Substitutions in a minibinder against flavin reductase

Target, flavin reductase: MEDGAGPLTERSDYALYVVTATGRSGRRSGCLAGFVTQCSIEPVRFIVCVSKVNQTFETVEEASALALHLLGRDQHDLASLFGEATGDEVDKFAHCEWAPGTTGAPVLAACAAWVEATIDDRFDVGDHRAHLVSPVTGGAGAYAGVLTFQEARGLSPGHPAS

Starting minibinder: NKIFKKYKNTVEEYGPDDYYLQLYLNLLDQLEEIFESGGGEDEEEYEEELEEIMEEYIELQENYDEDDEEYWKKLDKILKKLIKLVARAEKKQ

Structure prediction before any mutation:
Amino acid sequence: MEDGAGPLTERSDYALYVVTATGRSGRRSGCLAGFVTQCSIEPVRFIVCVSKVNQTFETVEEASALALHLLGRDQHDLASLFGEATGDEVDKFAHCEWAPGTTGAPVLAACAAWVEATIDDRFDVGDHRAHLVSPVTGGAGAYAGVLTFQEARGLSPGHPAS
Amino acid sequence: NKIFKKYKNTVEEYGPDDYYLQLYLNLLDQLEEIFESGGGEDEEEYEEELEEIMEEYIELQENYDEDDEEYWKKLDKILKKLIKLVARAEKKQ
């Protein structure tokens, strides 16, 4: 990379999340996300970036709220299901346990931790849009450590290569 | 009881159908159950807040329609207020 960012982006590690939302038509969507960070302690707020080319993007742009799910180390199957290599024609919600949350967002309550959050603001940041979100409710499933990006790359032998 | 029935009838009669209708009804149902399970000392405050939210809802339906982009922005704002009210009421239980 001519800007020098290559080693930083290649060597950085981060937790993996699943972002879900329900749009105006009632259509549910979700995707694996890694560009997520807590950005305020009081009040608790997160920035959640969603790729503009992901089919989930249009659903999140219609939504008032989203659900953010931290993946545990034993939840590689969820990462694969919501990951980029799973085809757009697959109904991901037929292949996992979920229920509608208070906000209408699909909640995968077995994840290590999760929140439903209102979307307070949106910012274009390039090929992603950042969403400033404020948790309104949440919960936790069994905890066995956090699934990270680098670990998931090493463990994806079960995911189709495309 | 009767105030929640009034508000549910308002949402059923005025506003978008299907998904948003179900979402508003589910939120009102959740709030009603919280009130019926003992309400607590903050019940009067929540009722006033709900009344304000429903006044905004009615005003939206009277002054905008679904093909106006401002309609959806305002509907989202009202929905967020209701979501936050339900979440606060649940925490006080």

The structures and outcomes described here all came from computational predictions, and none was measured in an experiment.

1. The substitutions Q30E/A87E were made in the starting binder, which served as the first reference, and the predicted outcome was a steep decline in binding. Gln30, in the binder's second helix, had only grazed target Thr102, while Ala87, in its fourth helix, had rested against target Val136. The variant could not be placed reliably on the target, so its contacts were unknown. A carboxylate beside the nonpolar valine may have been costly, but the effects of the two substitutions could not be separated.

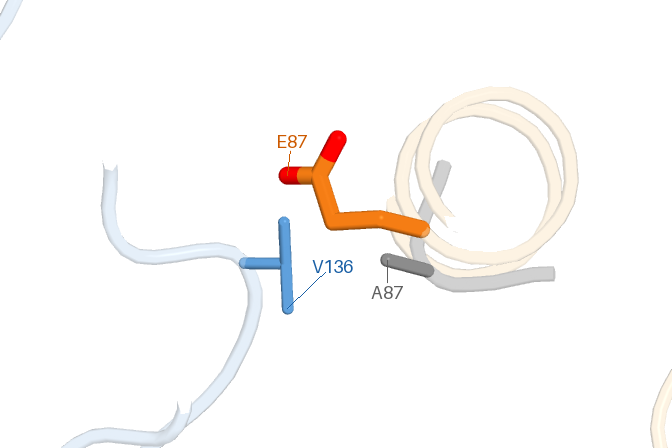
Close-up of A87E with target Val136, showing the old side chain in gray, the new one in orange and the target in blue. These views use one predicted model apiece and draw its polar contacts as dashes; the text goes by what most predictions agree on, which may be fewer bonds.

2. K80V was expected to leave the binder holding the target less tightly than the reference did. Lys80, in the fourth helix, had lain against target Ser64 and Thr118 and formed a hydrogen bond to the backbone of target Ile119. Valine kept only the Thr118 contact, and binder Asp76 and Lys84 lost their packing against Ser64 and Thr118, respectively. A short, nonpolar side chain cannot donate a hydrogen bond to a strand's backbone, which plausibly explained the loss.

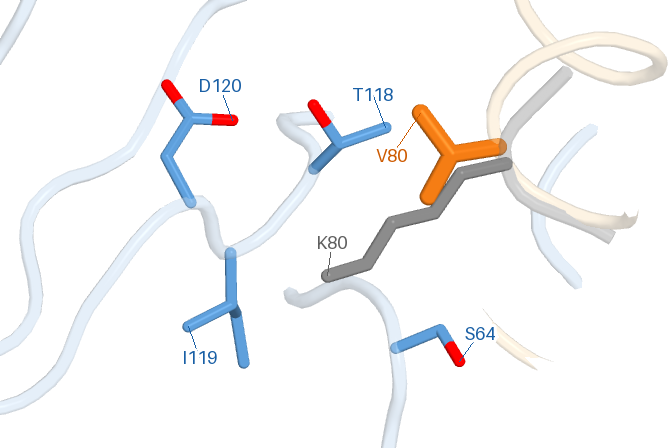
Close-up of K80V with target Ser64, Thr118, Ile119 and Asp120.

3. In the computational screen, Y19F/Y20N was predicted to strengthen binding. In the second helix, Tyr19 had touched target Thr22, Arg24 and Gly26, and Tyr20 had leaned on Arg24. Phe19 kept an aromatic ring against Thr22 and Gly26, Asn20 scarcely reached Arg24, and binder Lys80 lost contact with target Ser64. These thinner contacts did not explain the gain, and neither substitution could be credited alone. Both were carried forward in the new reference.

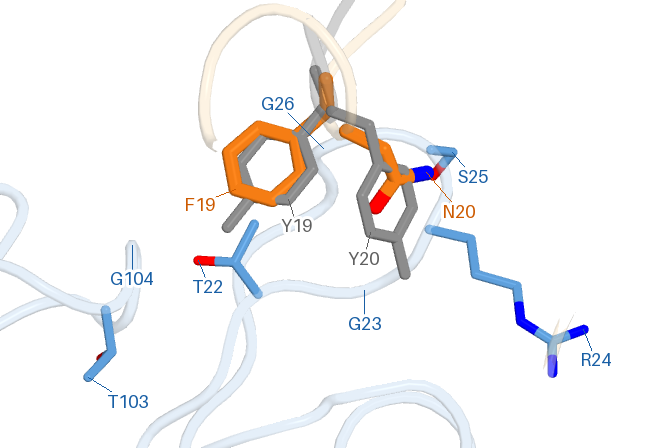
Close-up of Y19F/Y20N with target Thr22 through Gly26, Thr103 and Gly104.

4. L21S was introduced next, and the computed result was an improvement in binding. Neither leucine nor serine at this second-helix position made a lasting contact with the target, so the interface offered no explanation. The small polar side chain may have acted indirectly, through the binder's own structure. Ser21 joined Phe19 and Asn20 in the reference.

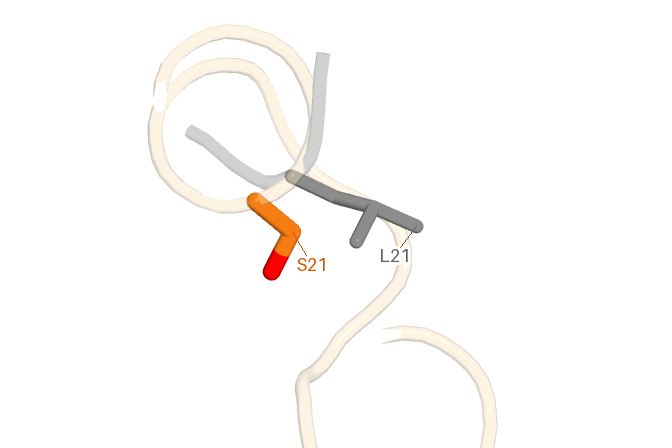
Close-up of L21S, with no target residue near enough to be drawn.

5. F19L, according to the prediction, left the binder gripping the target far less tightly. Phe19 had covered target Thr22 and Gly26. Leucine stayed against Gly26 and formed a backbone-to-backbone hydrogen bond with target Arg24, but lost Thr22. Glycine has no side chain and leaves its backbone open to a flat ring, so the site probably needed phenylalanine's shape as well as its hydrophobicity.

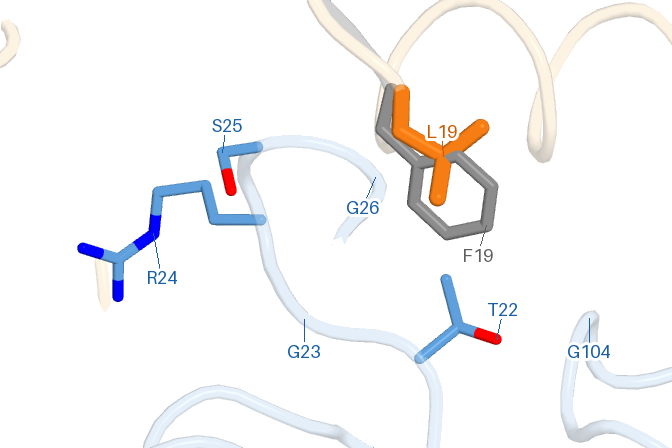
Close-up of F19L with target Thr22 through Gly26 and Gly104.

6. When screened, F4I/K80I was predicted to weaken binding. Position 4, in the first helix, had no persistent target contact before or after. Binder Lys80 had touched target Thr118 and bonded to the Ile119 backbone; isoleucine touched target Ser64 and Thr118 but gave up the bond. Binder Phe19 and Asn20 also gained contact with target Arg24. The missing hydrogen bond was a likely cause, as with K80V, although F4I might also have disturbed the binder's fold.

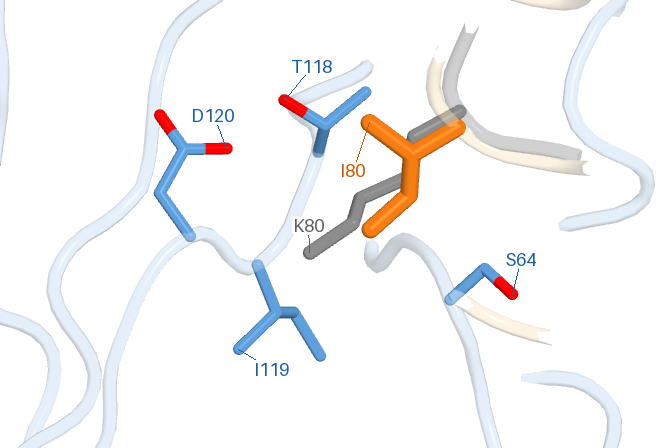
Close-up of K80I with target Ser64, Thr118, Ile119 and Asp120.

7. The pair F19M/L27N was placed in the second helix, and modelled binding fell sharply. Methionine retained the contacts of Phe19 with target Thr22 and Gly26 and added packing and a backbone hydrogen bond with target Arg24, which binder Asp18 now touched too. Leu27 had sat against target Thr102, whereas asparagine hardly met it. Losing the ring, the leucine's nonpolar surface or both may have outweighed the added contacts.

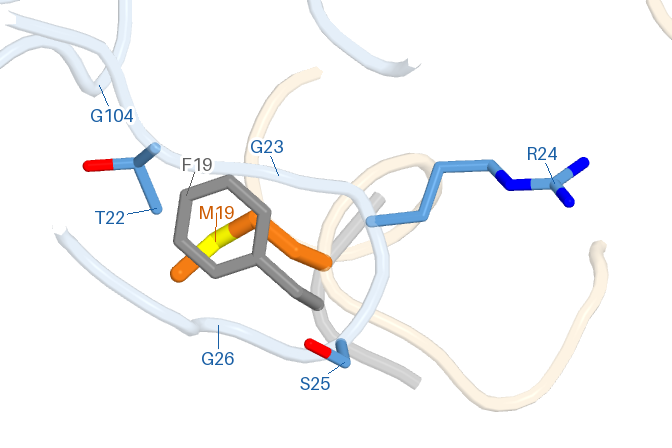
Close-up of F19M with target Thr22 through Gly26 and Gly104.

8. D76A/L79F was expected to leave the binder much more loosely bound. In the fourth helix, Asp76 had touched and hydrogen-bonded to target Ser64, a loop residue that binder Leu79 only brushed. No dependable bound arrangement emerged for the variant. Alanine removed a hydrogen-bonding group and phenylalanine added bulk nearby, and either might have spoiled the fit.

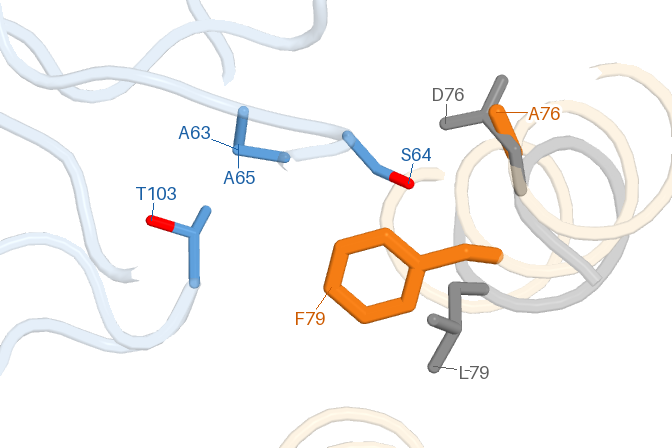
Close-up of D76A/L79F with target Ala63, Ser64, Ala65 and Thr103.

9. In the screen, Q30R was predicted to make binding stronger. Where Gln30 had made only glancing contact with target Thr102, arginine settled against that loop residue and formed a hydrogen bond to it. Its greater length and its guanidinium donors probably let it span the gap. Elsewhere, binder Asp18, Phe19 and Asn20 gained contact with target Arg24, while binder Ile83 lost target Val136. Arg30 was carried forward, so the reference now held Y19F/Y20N/L21S/Q30R.

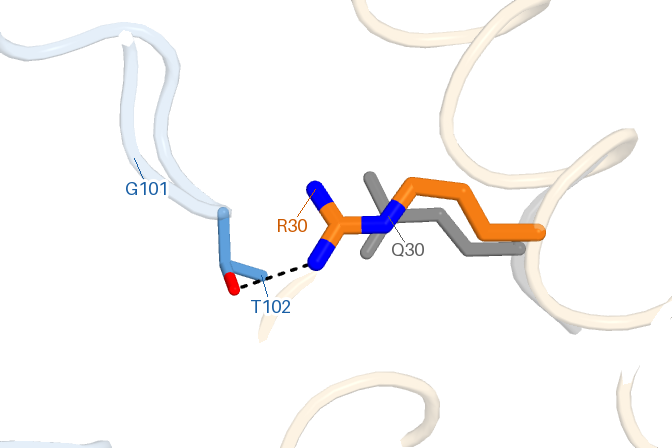
Close-up of Q30R with target Gly101 and Thr102.

10. K80F was made in this reference, and the predicted outcome was a decline in binding. Here Lys80 had contacted both Ser64 and Thr118 of the target. Phenylalanine did the same but could not replace the hydrogen bond to the Ile119 backbone. Binder Lys84 shifted from target Thr118 to Val136, binder Ala87 lost Val136, and binder Asn20 gained a hydrogen bond to Ser64. A large nonpolar side chain thus seemed unable to stand in for the lysine's amine.

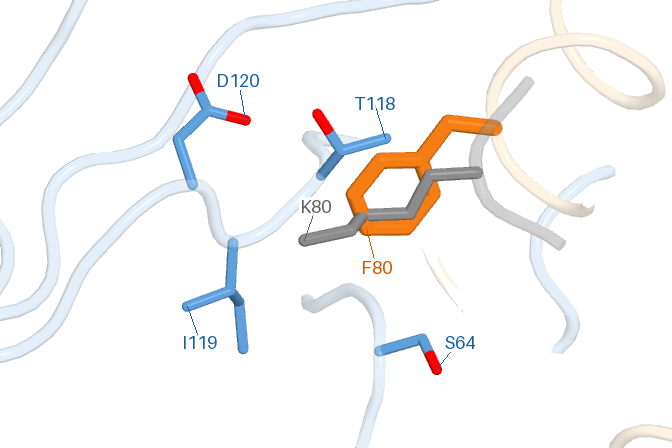
Close-up of K80F with target Ser64, Thr118, Ile119 and Asp120.

11. K80V, now tried alongside Arg30, was expected to loosen the binder's hold. Valine preserved the contacts with target Ser64 and Thr118 this time but again lacked the bond to Ile119. Binder Leu79 gained contact with Ser64, binder Ile83 reached Thr118, and binder Lys84 formed a salt bridge with target Asp120. These additions apparently did not repay the loss of the backbone hydrogen bond.

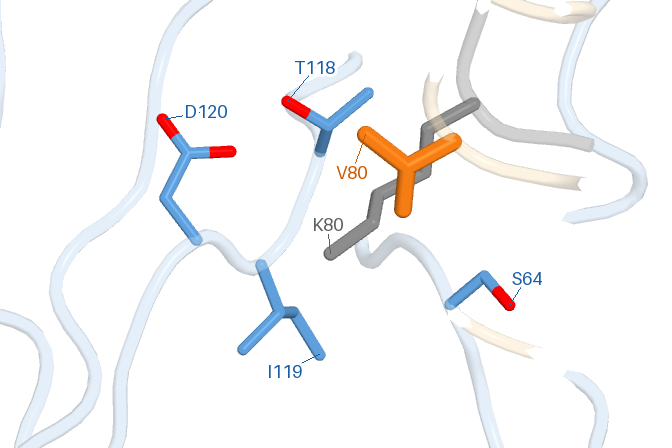
Close-up of K80V with target Ser64, Thr118, Ile119 and Asp120.

12. Screening predicted that N20L would weaken binding. Leucine lay against target Arg24 as asparagine had, but its neighbors changed. Binder Asp18 lost Arg24, and binder Phe19 lost both the backbone hydrogen bond to Arg24 and the contact with target Gly104 that it had in the reference. Binder Ile83 regained target Val136, and binder Lys84 paired with target Asp120. The polar asparagine may have helped its neighbors seat against the Arg24 loop.

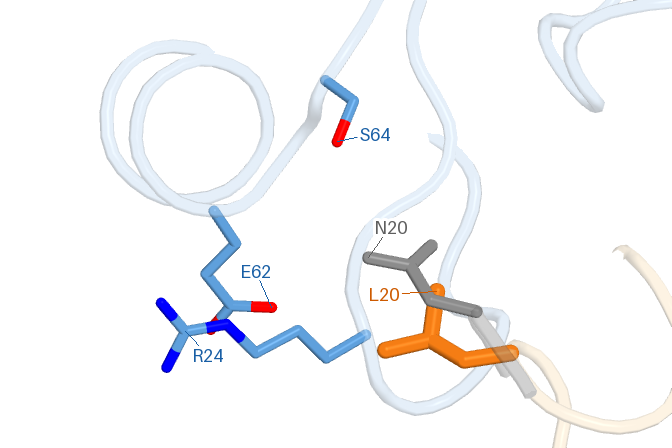
Close-up of N20L with target Arg24, Glu62 and Ser64.

13. F19I was introduced, and the computed outcome was a large drop in binding. Phe19 had spread across target Thr22, Arg24, Gly26 and Gly104. Isoleucine kept the packing and backbone hydrogen bond with Arg24 but lost the rest. Together with the leucine and methionine variants, this suggested that an aliphatic side chain was a poor replacement for a broad ring on this glycine-rich surface.

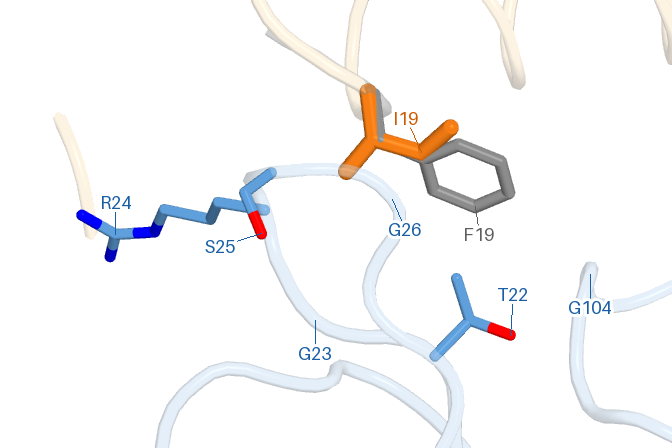
Close-up of F19I with target Thr22 through Gly26 and Gly104.

14. D18A, as modelled, left the binder attached far less tightly. Asp18, in the loop before the second helix, had rested against target Arg24. Alanine made no stable target contact, and binder Asn20 lost Arg24 as well. The aspartate's negative charge may have helped hold the positive arginine in place, although no salt bridge was identified between them.

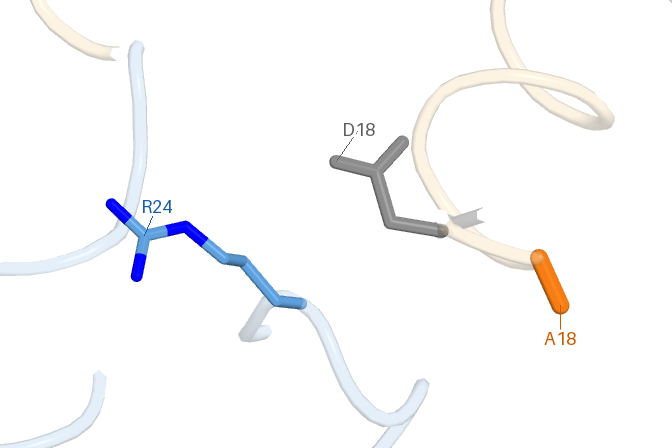
Close-up of D18A with target Arg24.

15. In the computational screen, E66V/K80V was predicted to reduce binding. Position 66, in a binder loop, had no consistent target contact with either side chain. Val80 kept target Thr118 but lost the lysine's contact with Ser64 and its bond to Ile119, while binder Lys84 gained a salt bridge with target Asp120. K80V alone had already been unfavorable, so the contribution of E66V remained unclear.

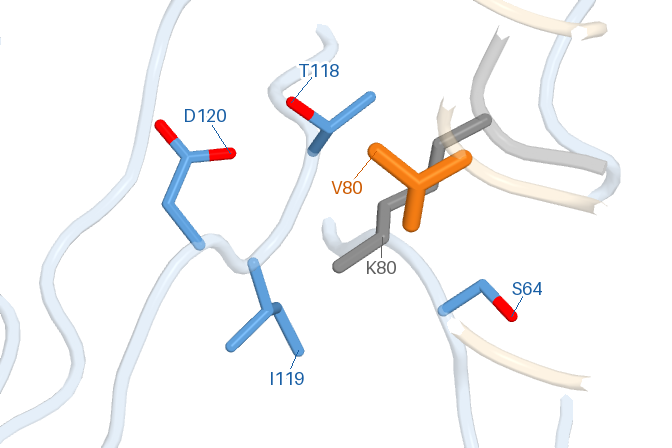
Close-up of K80V with target Ser64, Thr118, Ile119 and Asp120.

The best design overall carried Y19F/Y20N/L21S/Q30R. It was predicted to bind far better than the starting minibinder, and its interface was modelled with confidence.

Final sequence: NKIFKKYKNTVEEYGPDDFNSQLYLNLLDRLEEIFESGGGEDEEEYEEELEEIMEEYIELQENYDEDDEEYWKKLDKILKKLIKLVARAEKKQ

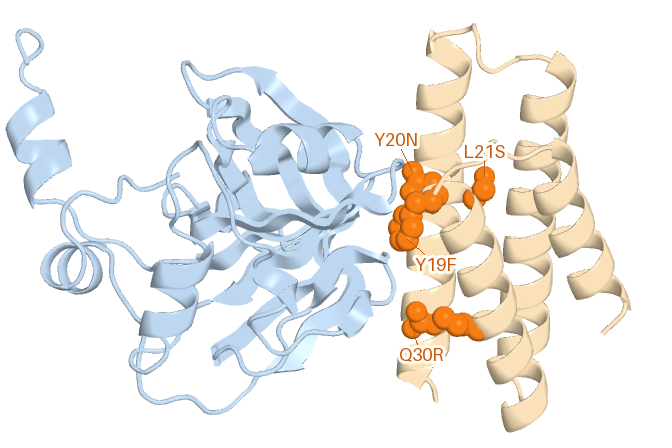
The whole final complex, with the target in pale blue, the binder in pale orange and the side chains changed by Y19F/Y20N/L21S/Q30R as orange spheres.

Around the target's Arg24 loop, the predictions favored a flat aromatic ring at binder position 19, flanked by aspartate at 18 and asparagine at 20, with binder Trp72 also against the arginine. Just off the interface, they preferred serine to leucine at binder position 21.

At the target's Thr102 and Thr103 loop, they favored a long hydrogen-bond donor, arginine, at binder position 30. Binder Leu23, Leu27 and Ile83 supplied nonpolar contacts there, and binder Glu90 hydrogen-bonded to Thr102, though none of these was varied alone.

Along the binder's fourth helix, they favored Lys80, whose amine could reach the backbone of target Ile119. In the final model, binder Asp76 bonded to target Ser64 and binder Lys84 lay against target Thr118, while binder Ala87 and Lys91 met target Val136 through packing and a bond to its backbone, respectively.

The predictions argued against aliphatic residues at binder position 19, nonpolar residues at 80, alanine at 18 and leucine at 20. Q30E/A87E, F19M/L27N and D76A/L79F were also strongly disfavored, although only the pairs were tried.